Student: The target is a Fur family ferric uptake regulator from Thermodesulfobacteriota: MDKNEIEERMHALLQACSDAGARLTPQRIEIFREVVESEEHPDAEMIYQRVRERLATVSLDTVYRTLWWLAGLGLVATVGPAKESTRFDANLTRHHHFVCVRCGLTRDFYSRDLDNLELPASVAAIGSIERTQVEVKGICHACAERQKSEVPASQGEPGQA

The starting minibinder is: QRLAERLGVRVTVEQLGPDHLLATIRVNGLVIEVESPLDRMARAFMRAVDANAHLMTEEQRKAAFVEFDLAMDEMEDLIERQRRQ

Modelled complex:
Amino acid sequence: MDKNEIEERMHALLQACSDAGARLTPQRIEIFREVVESEEHPDAEMIYQRVRERLATVSLDTVYRTLWWLAGLGLVATVGPAKESTRFDANLTRHHHFVCVRCGLTRDFYSRDLDNLELPASVAAIGSIERTQVEVKGICHACAERQKSEVPASQGEPGQA
Amino acid sequence: QRLAERLGVRVTVEQLGPDHLLATIRVNGLVIEVESPLDRMARAFMRAVDANAHLMTEEQRKAAFVEFDLAMDEMEDLIERQRRQ
Repeated sequence: MDKNEIEERMHALLQACSDAGARLTPQRIEIFREVVESEEHPDAEMIYQRVRERLATVSLDTVYRTLWWLAGLGLVATVGPAKESTRFDANLTRHHHFVCVRCGLTRDFYSRDLDNLELPASVAAIGSIERTQVEVKGICHACAERQKSEVPASQGEPGQA
Repeated sequence: QRLAERLGVRVTVEQLGPDHLLATIRVNGLVIEVESPLDRMARAFMRAVDANAHLMTEEQRKAAFVEFDLAMDEMEDLIERQRRQ
């Protein structure tokens, strides 16, 4: 995400706070910035550790409160159920995830075909559909190369350019 | 006015003791009570919304988090005034 996109997202935060009658504090700005600037989908603990580097007085509960408040305003999305390990996704465009089952690497990807999946009627019979998203689980290239590198000939000398 | 009013969602937070809070969600004729120490209140609220997610729409759940934040701001202001006295 480039610096102009980040500024647009910060403006969206200001507008949403104004519309909701909410206070915008330096802690809330920095928490939102961490989600927006991340290429991964951080959880509250990751965000907390990063924000503390600049704002030492922030509490973990403040980080949780802020993230769920941002989700309530529609400025971030949540991945999975509400718990301490819930991840936060600042990408509000329709997208899908690749997840490495070895290292947990998560990356966004885009597909019009997957955006337009028709769901079986049996899904609608269960309840109201709020959102769909495809998750592809696999092994990223770095993990695959690491498995190959466990063959003895490639051990011991990492410093090559 | 506020989205919560249009969706029939009300959240209040009240102090039960020096470090203890009660949050109450009123939605769809239901009353959901969340009791927690101050420094864990946001996590407790989040868990209660998740546990009762089937009783609310996504928009109602989003509105509940926004209303909770407003109520917590007011409660924190009140607690700060108490400490100065």

Tutor: All structures and binding outcomes here are computed predictions, not measurements.

Student: Suppose the first trial puts p.Ala42Ile into the binder. Is that an upgrade?

Tutor: No, a large predicted downgrade. Ala42, in binder helix 2, makes a backbone hydrogen bond to target Asp61 and rests against target Arg65. With isoleucine, no reliable binding arrangement emerges, perhaps because its branched side chain needs too much room. The starting design remains the parent sequence.

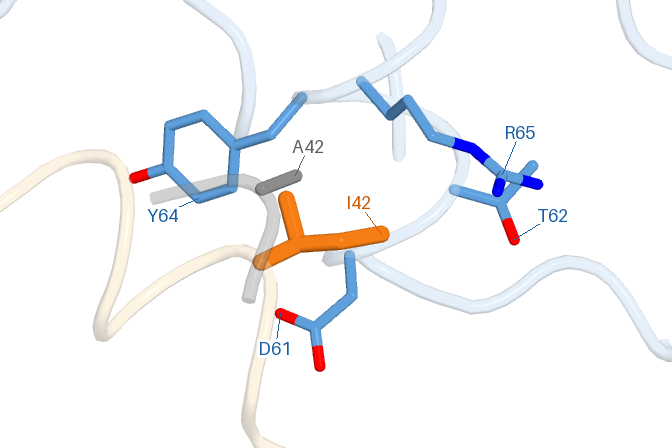
Binder p.Ala42Ile, with the old side chain gray, the new one orange, and target Asp61, Thr62, Tyr64 and Arg65 blue. In every panel, a dashed line is a polar contact in that particular model; some don't hold up in repeat predictions, and the text doesn't count them.

Student: Should p.Asp39Glu be considered a gain-of-binding substitution?

Tutor: No, it is predicted to lose binding. Either acid at this loop position only grazes target Asp61. Binder Met46 loses its packing against target Tyr64, but the local contacts offer no clear explanation.

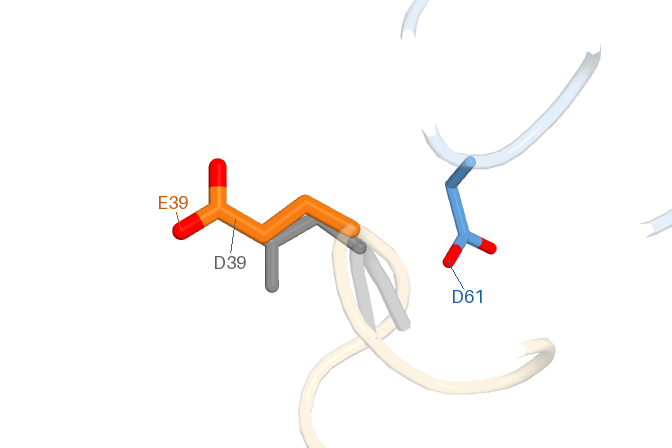
Binder p.Asp39Glu beside target Asp61.

Student: Up, down, or flat: binding after p.Arg43Phe?

Tutor: Down, in the prediction. Arg43 in helix 2 forms a salt bridge with target Asp61 and lies against target Tyr64 and Glu84. Phenylalanine touches all three, plus target Leu60, but that packing apparently cannot replace the charge pair.

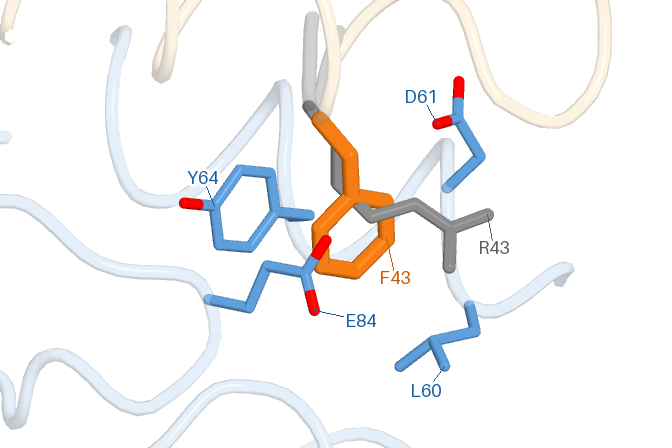
Binder p.Arg43Phe among target Leu60, Asp61, Tyr64 and Glu84.

Student: Does p.Arg47Lys make the binder stickier?

Tutor: No, about equally sticky as modelled. Lysine keeps this helix 2 salt bridge to target Glu84 and also packs against it, while binder Met41 gains a backbone hydrogen bond to target Asp61. Either positive side chain seems adequate, and the parent sequence keeps arginine.

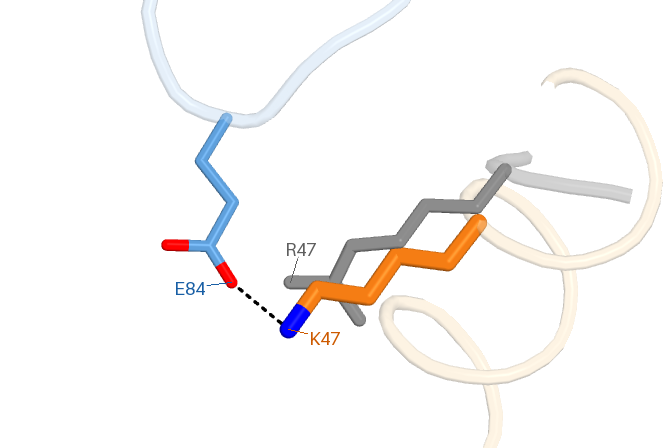
Binder p.Arg47Lys beside target Glu84.

Student: Is p.Asp73Leu predicted to improve on the parent sequence?

Tutor: No, it is a large step backward. Asp73 in helix 3 forms salt bridges with target Arg28 and Arg65. Leucine has no charge to offer them, which probably explains why the binder has no convincing placement.

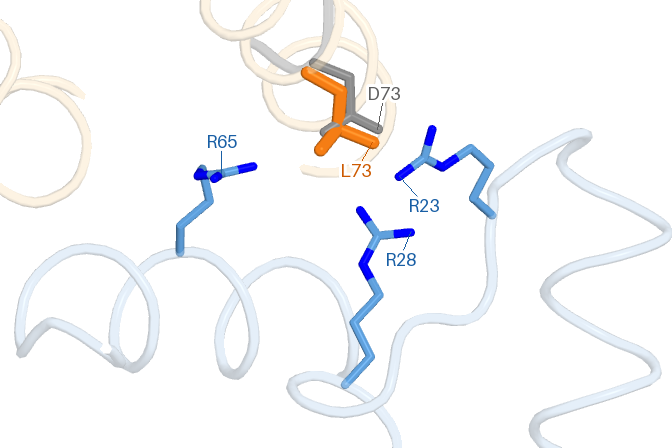
Binder p.Asp73Leu with target Arg23, Arg28 and Arg65.

Student: Suppose p.Val66Gly is swapped in. Would that be an upgrade?

Tutor: No, a severe computed downgrade. Val66 in helix 3 nestles against target Gly72 and Leu73, and with glycine the complex becomes uncertain. Removing the side chain likely costs nonpolar packing and may also loosen the helix.

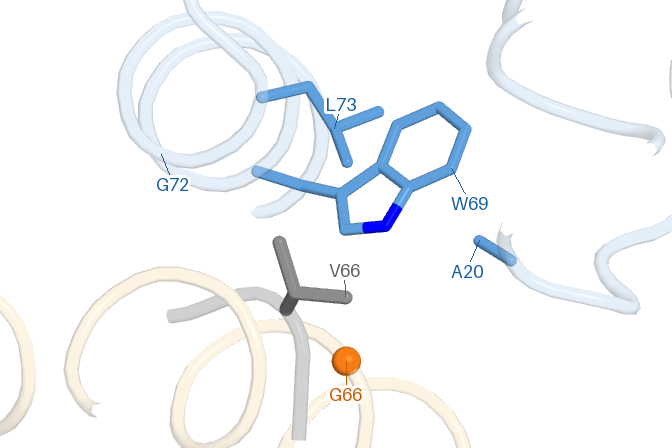
Binder p.Val66Gly with target Ala20, Trp69, Gly72 and Leu73.

Student: Does p.Lys62Leu count as a gain-of-binding variant?

Tutor: No, predicted binding falls sharply. Both lysine and leucine at this helix 3 position lean on target Gly72, so the contacts do not explain the loss.

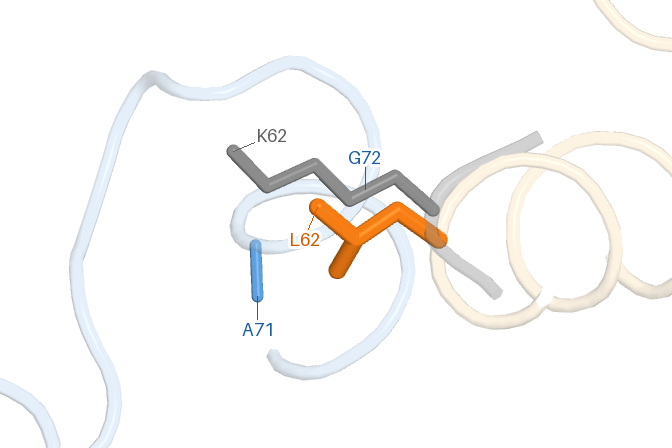
Binder p.Lys62Leu near target Ala71 and Gly72.

Student: Is binding up, down, or flat after p.Asp73Tyr?

Tutor: Far down, by prediction. Where aspartate pairs with target Arg28 and Arg65, tyrosine yields no dependable complex. Leucine and tyrosine both fare badly, suggesting that this spot needs a negative charge, a small polar group, or both.

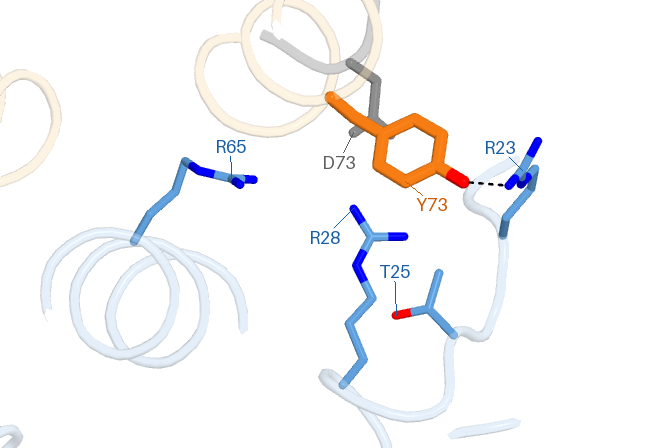
Binder p.Asp73Tyr with target Arg23, Thr25, Arg28 and Arg65.

Student: Does p.Phe65Met make it stickier to the target?

Tutor: No, it is expected to be much less sticky. Phe65 in helix 3 packs against target Trp68, whereas methionine leaves the docking in doubt. A flexible chain, though hydrophobic, may be a poor replacement for a flat ring against tryptophan.

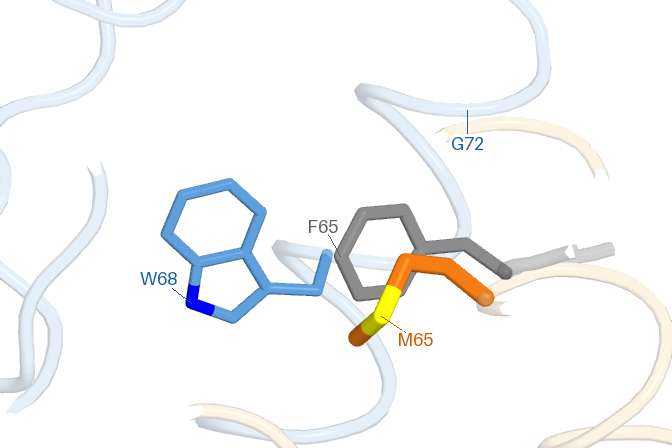
Binder p.Phe65Met near target Trp68 and Gly72.

Student: Would p.Asp69Ile be a predicted improvement on the parent sequence?

Tutor: No, a major step backward. Asp69 in helix 3 forms salt bridges with target Arg28 and Arg65, with a backbone hydrogen bond to the latter. It also packs against and hydrogen-bonds to target Trp69. Isoleucine gives no trustworthy fit, plausibly because it puts a nonpolar group among polar partners.

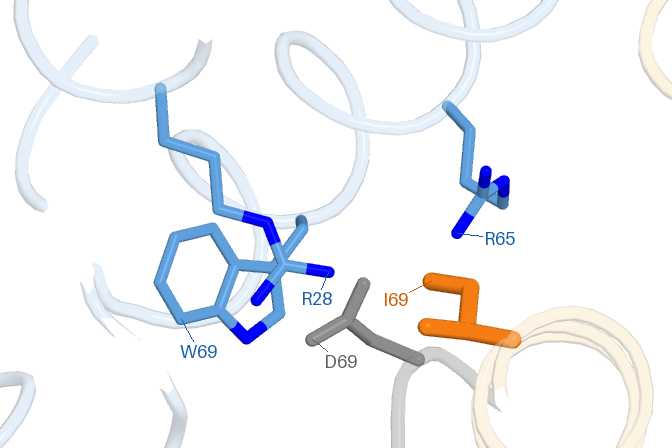
Binder p.Asp69Ile among target Arg28, Arg65 and Trp69.

Student: Suppose a trial combines p.Asp39His + p.Phe68Leu + p.Glu76Arg. Is that an upgrade?

Tutor: No, a large predicted downgrade, so the parent sequence is still the starting design. There, Asp39 brushes target Asp61, while in helix 3 Phe68 packs against target Arg65 and Glu76 forms a salt bridge with it. The variant cannot be placed reliably. Repulsion between the new arginine and target Arg65 is plausible, but this trial isolates no substitution.

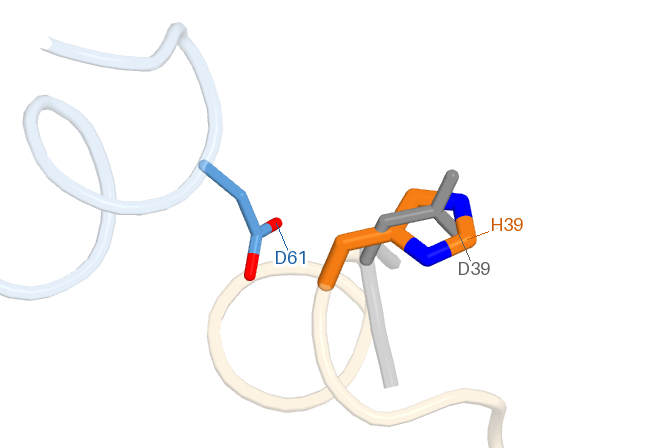
Binder p.Asp39His near target Asp61, with the variant laid onto the parent sequence's pose.

Student: Should p.Asp39Glu + p.Ala42Gly + p.Asp50Phe be considered a gain-of-binding variant?

Tutor: Yes, it gains predicted binding and becomes the parent sequence. Glu39 still only skims target Asp61. Gly42 keeps the backbone hydrogen bond to that aspartate but gives up alanine's contact with target Arg65. In helix 2, Phe50 retains aspartate's contact with target Ala82 and also reaches target Trp68. Binder Val66 gains packing against target Trp69.

Extra aromatic packing is an attractive explanation, especially as p.Asp39Glu alone is unfavorable, but the contributions of Gly42 and Phe50 cannot be separated.

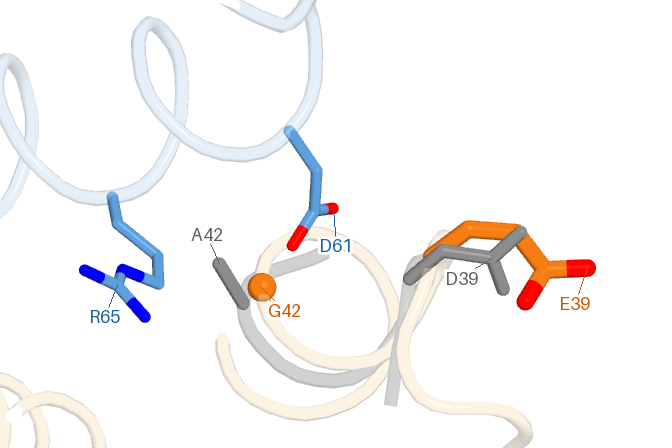
Binder p.Ala42Gly and p.Asp39Glu with target Asp61 and Arg65.

Student: Up, down, or flat: binding after p.Asp69Asn?

Tutor: Up, as computed, and the substitution joins the parent sequence. The salt bridges to target Arg28 and Arg65 become hydrogen bonds. Asparagine still rests on target Trp69, although binder Val66 loses that contact. Given the isoleucine result, the position seems to need a compact polar group more than a negative charge.

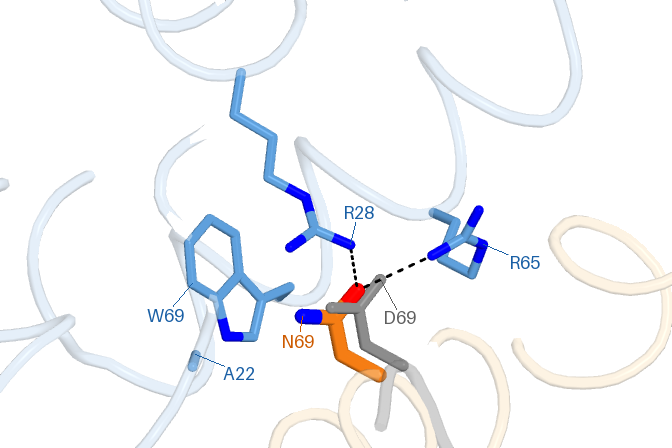
Binder p.Asp69Asn with target Ala22, Arg28, Arg65 and Trp69.

Student: Does p.Glu39Leu + p.Phe65Tyr + p.Asn69Lys make the binder stickier?

Tutor: No, far less sticky in the prediction. In the parent sequence, Glu39 grazes target Asp61, Phe65 meets target Trp68, and Asn69 hydrogen-bonds to target Arg28 and Arg65. The variant has no credible bound arrangement. Lysine may repel those arginines and tyrosine's hydroxyl may crowd the tryptophan, but blame cannot be assigned individually.

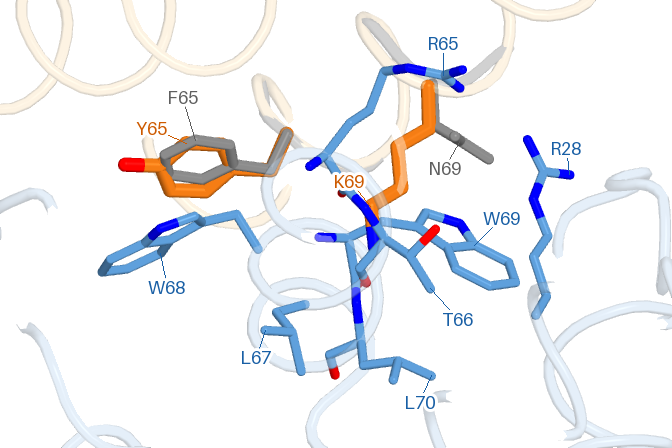
Binder p.Asn69Lys and p.Phe65Tyr near target Arg28, Arg65, Trp68 and Trp69, with the variant laid onto the parent sequence's pose.

Student: Is p.Met46Gln predicted to be an improvement?

Tutor: No, a step backward. Met46 in helix 2 lies against target Trp68, Lys83 and Glu84. Glutamine touches target Tyr64 and Trp68 and hydrogen-bonds to that tyrosine and the backbone of target Ala82, while binder Asp73 loses its salt bridge to target Arg65. The new bonds may not repay that loss and the cost of burying an amide.

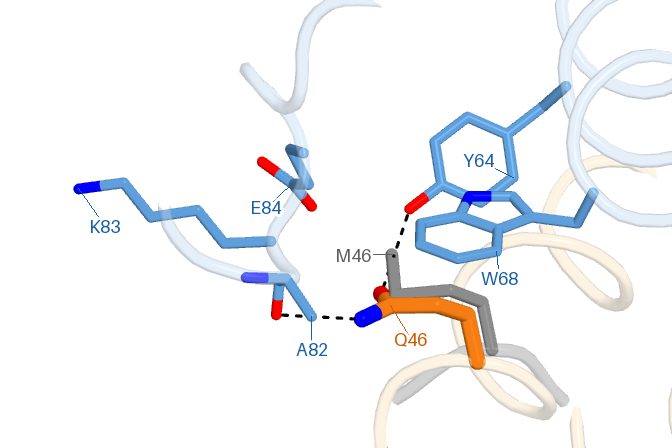
Binder p.Met46Gln among target Tyr64, Trp68, Ala82, Lys83 and Glu84.

Student: Suppose p.Phe68Leu goes in alone. Is that an upgrade?

Tutor: No, the prediction is more of a wash, and Phe68 stays. Leucine also packs against target Arg65, although binder Asp73 loses its salt bridge to that arginine. A ring appears dispensable here, which hints that the earlier triple containing this substitution suffers from its other changes.

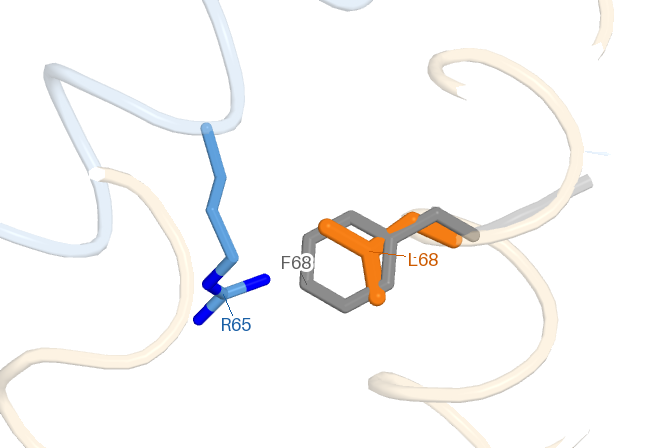
Binder p.Phe68Leu beside target Arg65.

Student: Which design is best overall?

Tutor: The one carrying p.Asp39Glu + p.Ala42Gly + p.Asp50Phe + p.Asp69Asn, with a confidently modelled interface and far better predicted binding than the start: QRLAERLGVRVTVEQLGPDHLLATIRVNGLVIEVESPLERMGRAFMRAVFANAHLMTEEQRKAAFVEFNLAMDEMEDLIERQRRQ

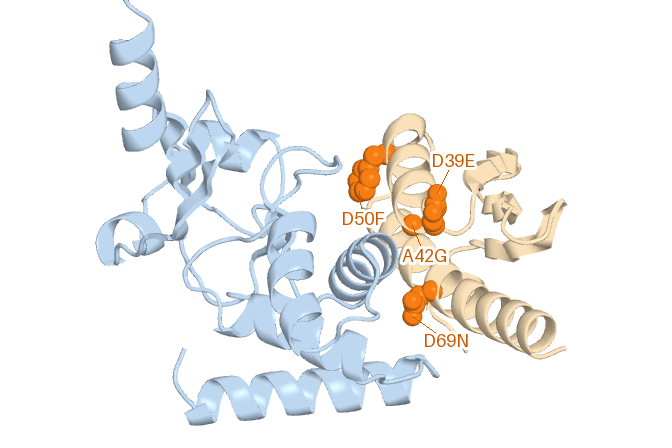
The whole final complex, with the target pale blue, the binder pale orange, and side chains that differ from the start as orange spheres.

Student: What does this target want from a binder?

Tutor: The predictions favor compact polar groups facing target Arg28 and Arg65: asparagine at binder position 69 and aspartate at 73. Binder Glu76 and Asp77 add salt bridges to target Arg65 and Arg23, respectively, though neither is tested alone. Around target Trp68, they favor nonpolar packing from binder Met46, Phe65 and possibly Phe50, with binder Val66 covering target Gly72 and Leu73.

Elsewhere on the binder, they favor a small residue at 42, arginine at 43, arginine or lysine at 47, and lysine at 62, while 68 accepts phenylalanine or leucine. They argue against bulk at 42, hydrophobic replacements at 43, 62, 69 or 73, glutamine at 46, and removing the ring at 65 or the side chain at 66.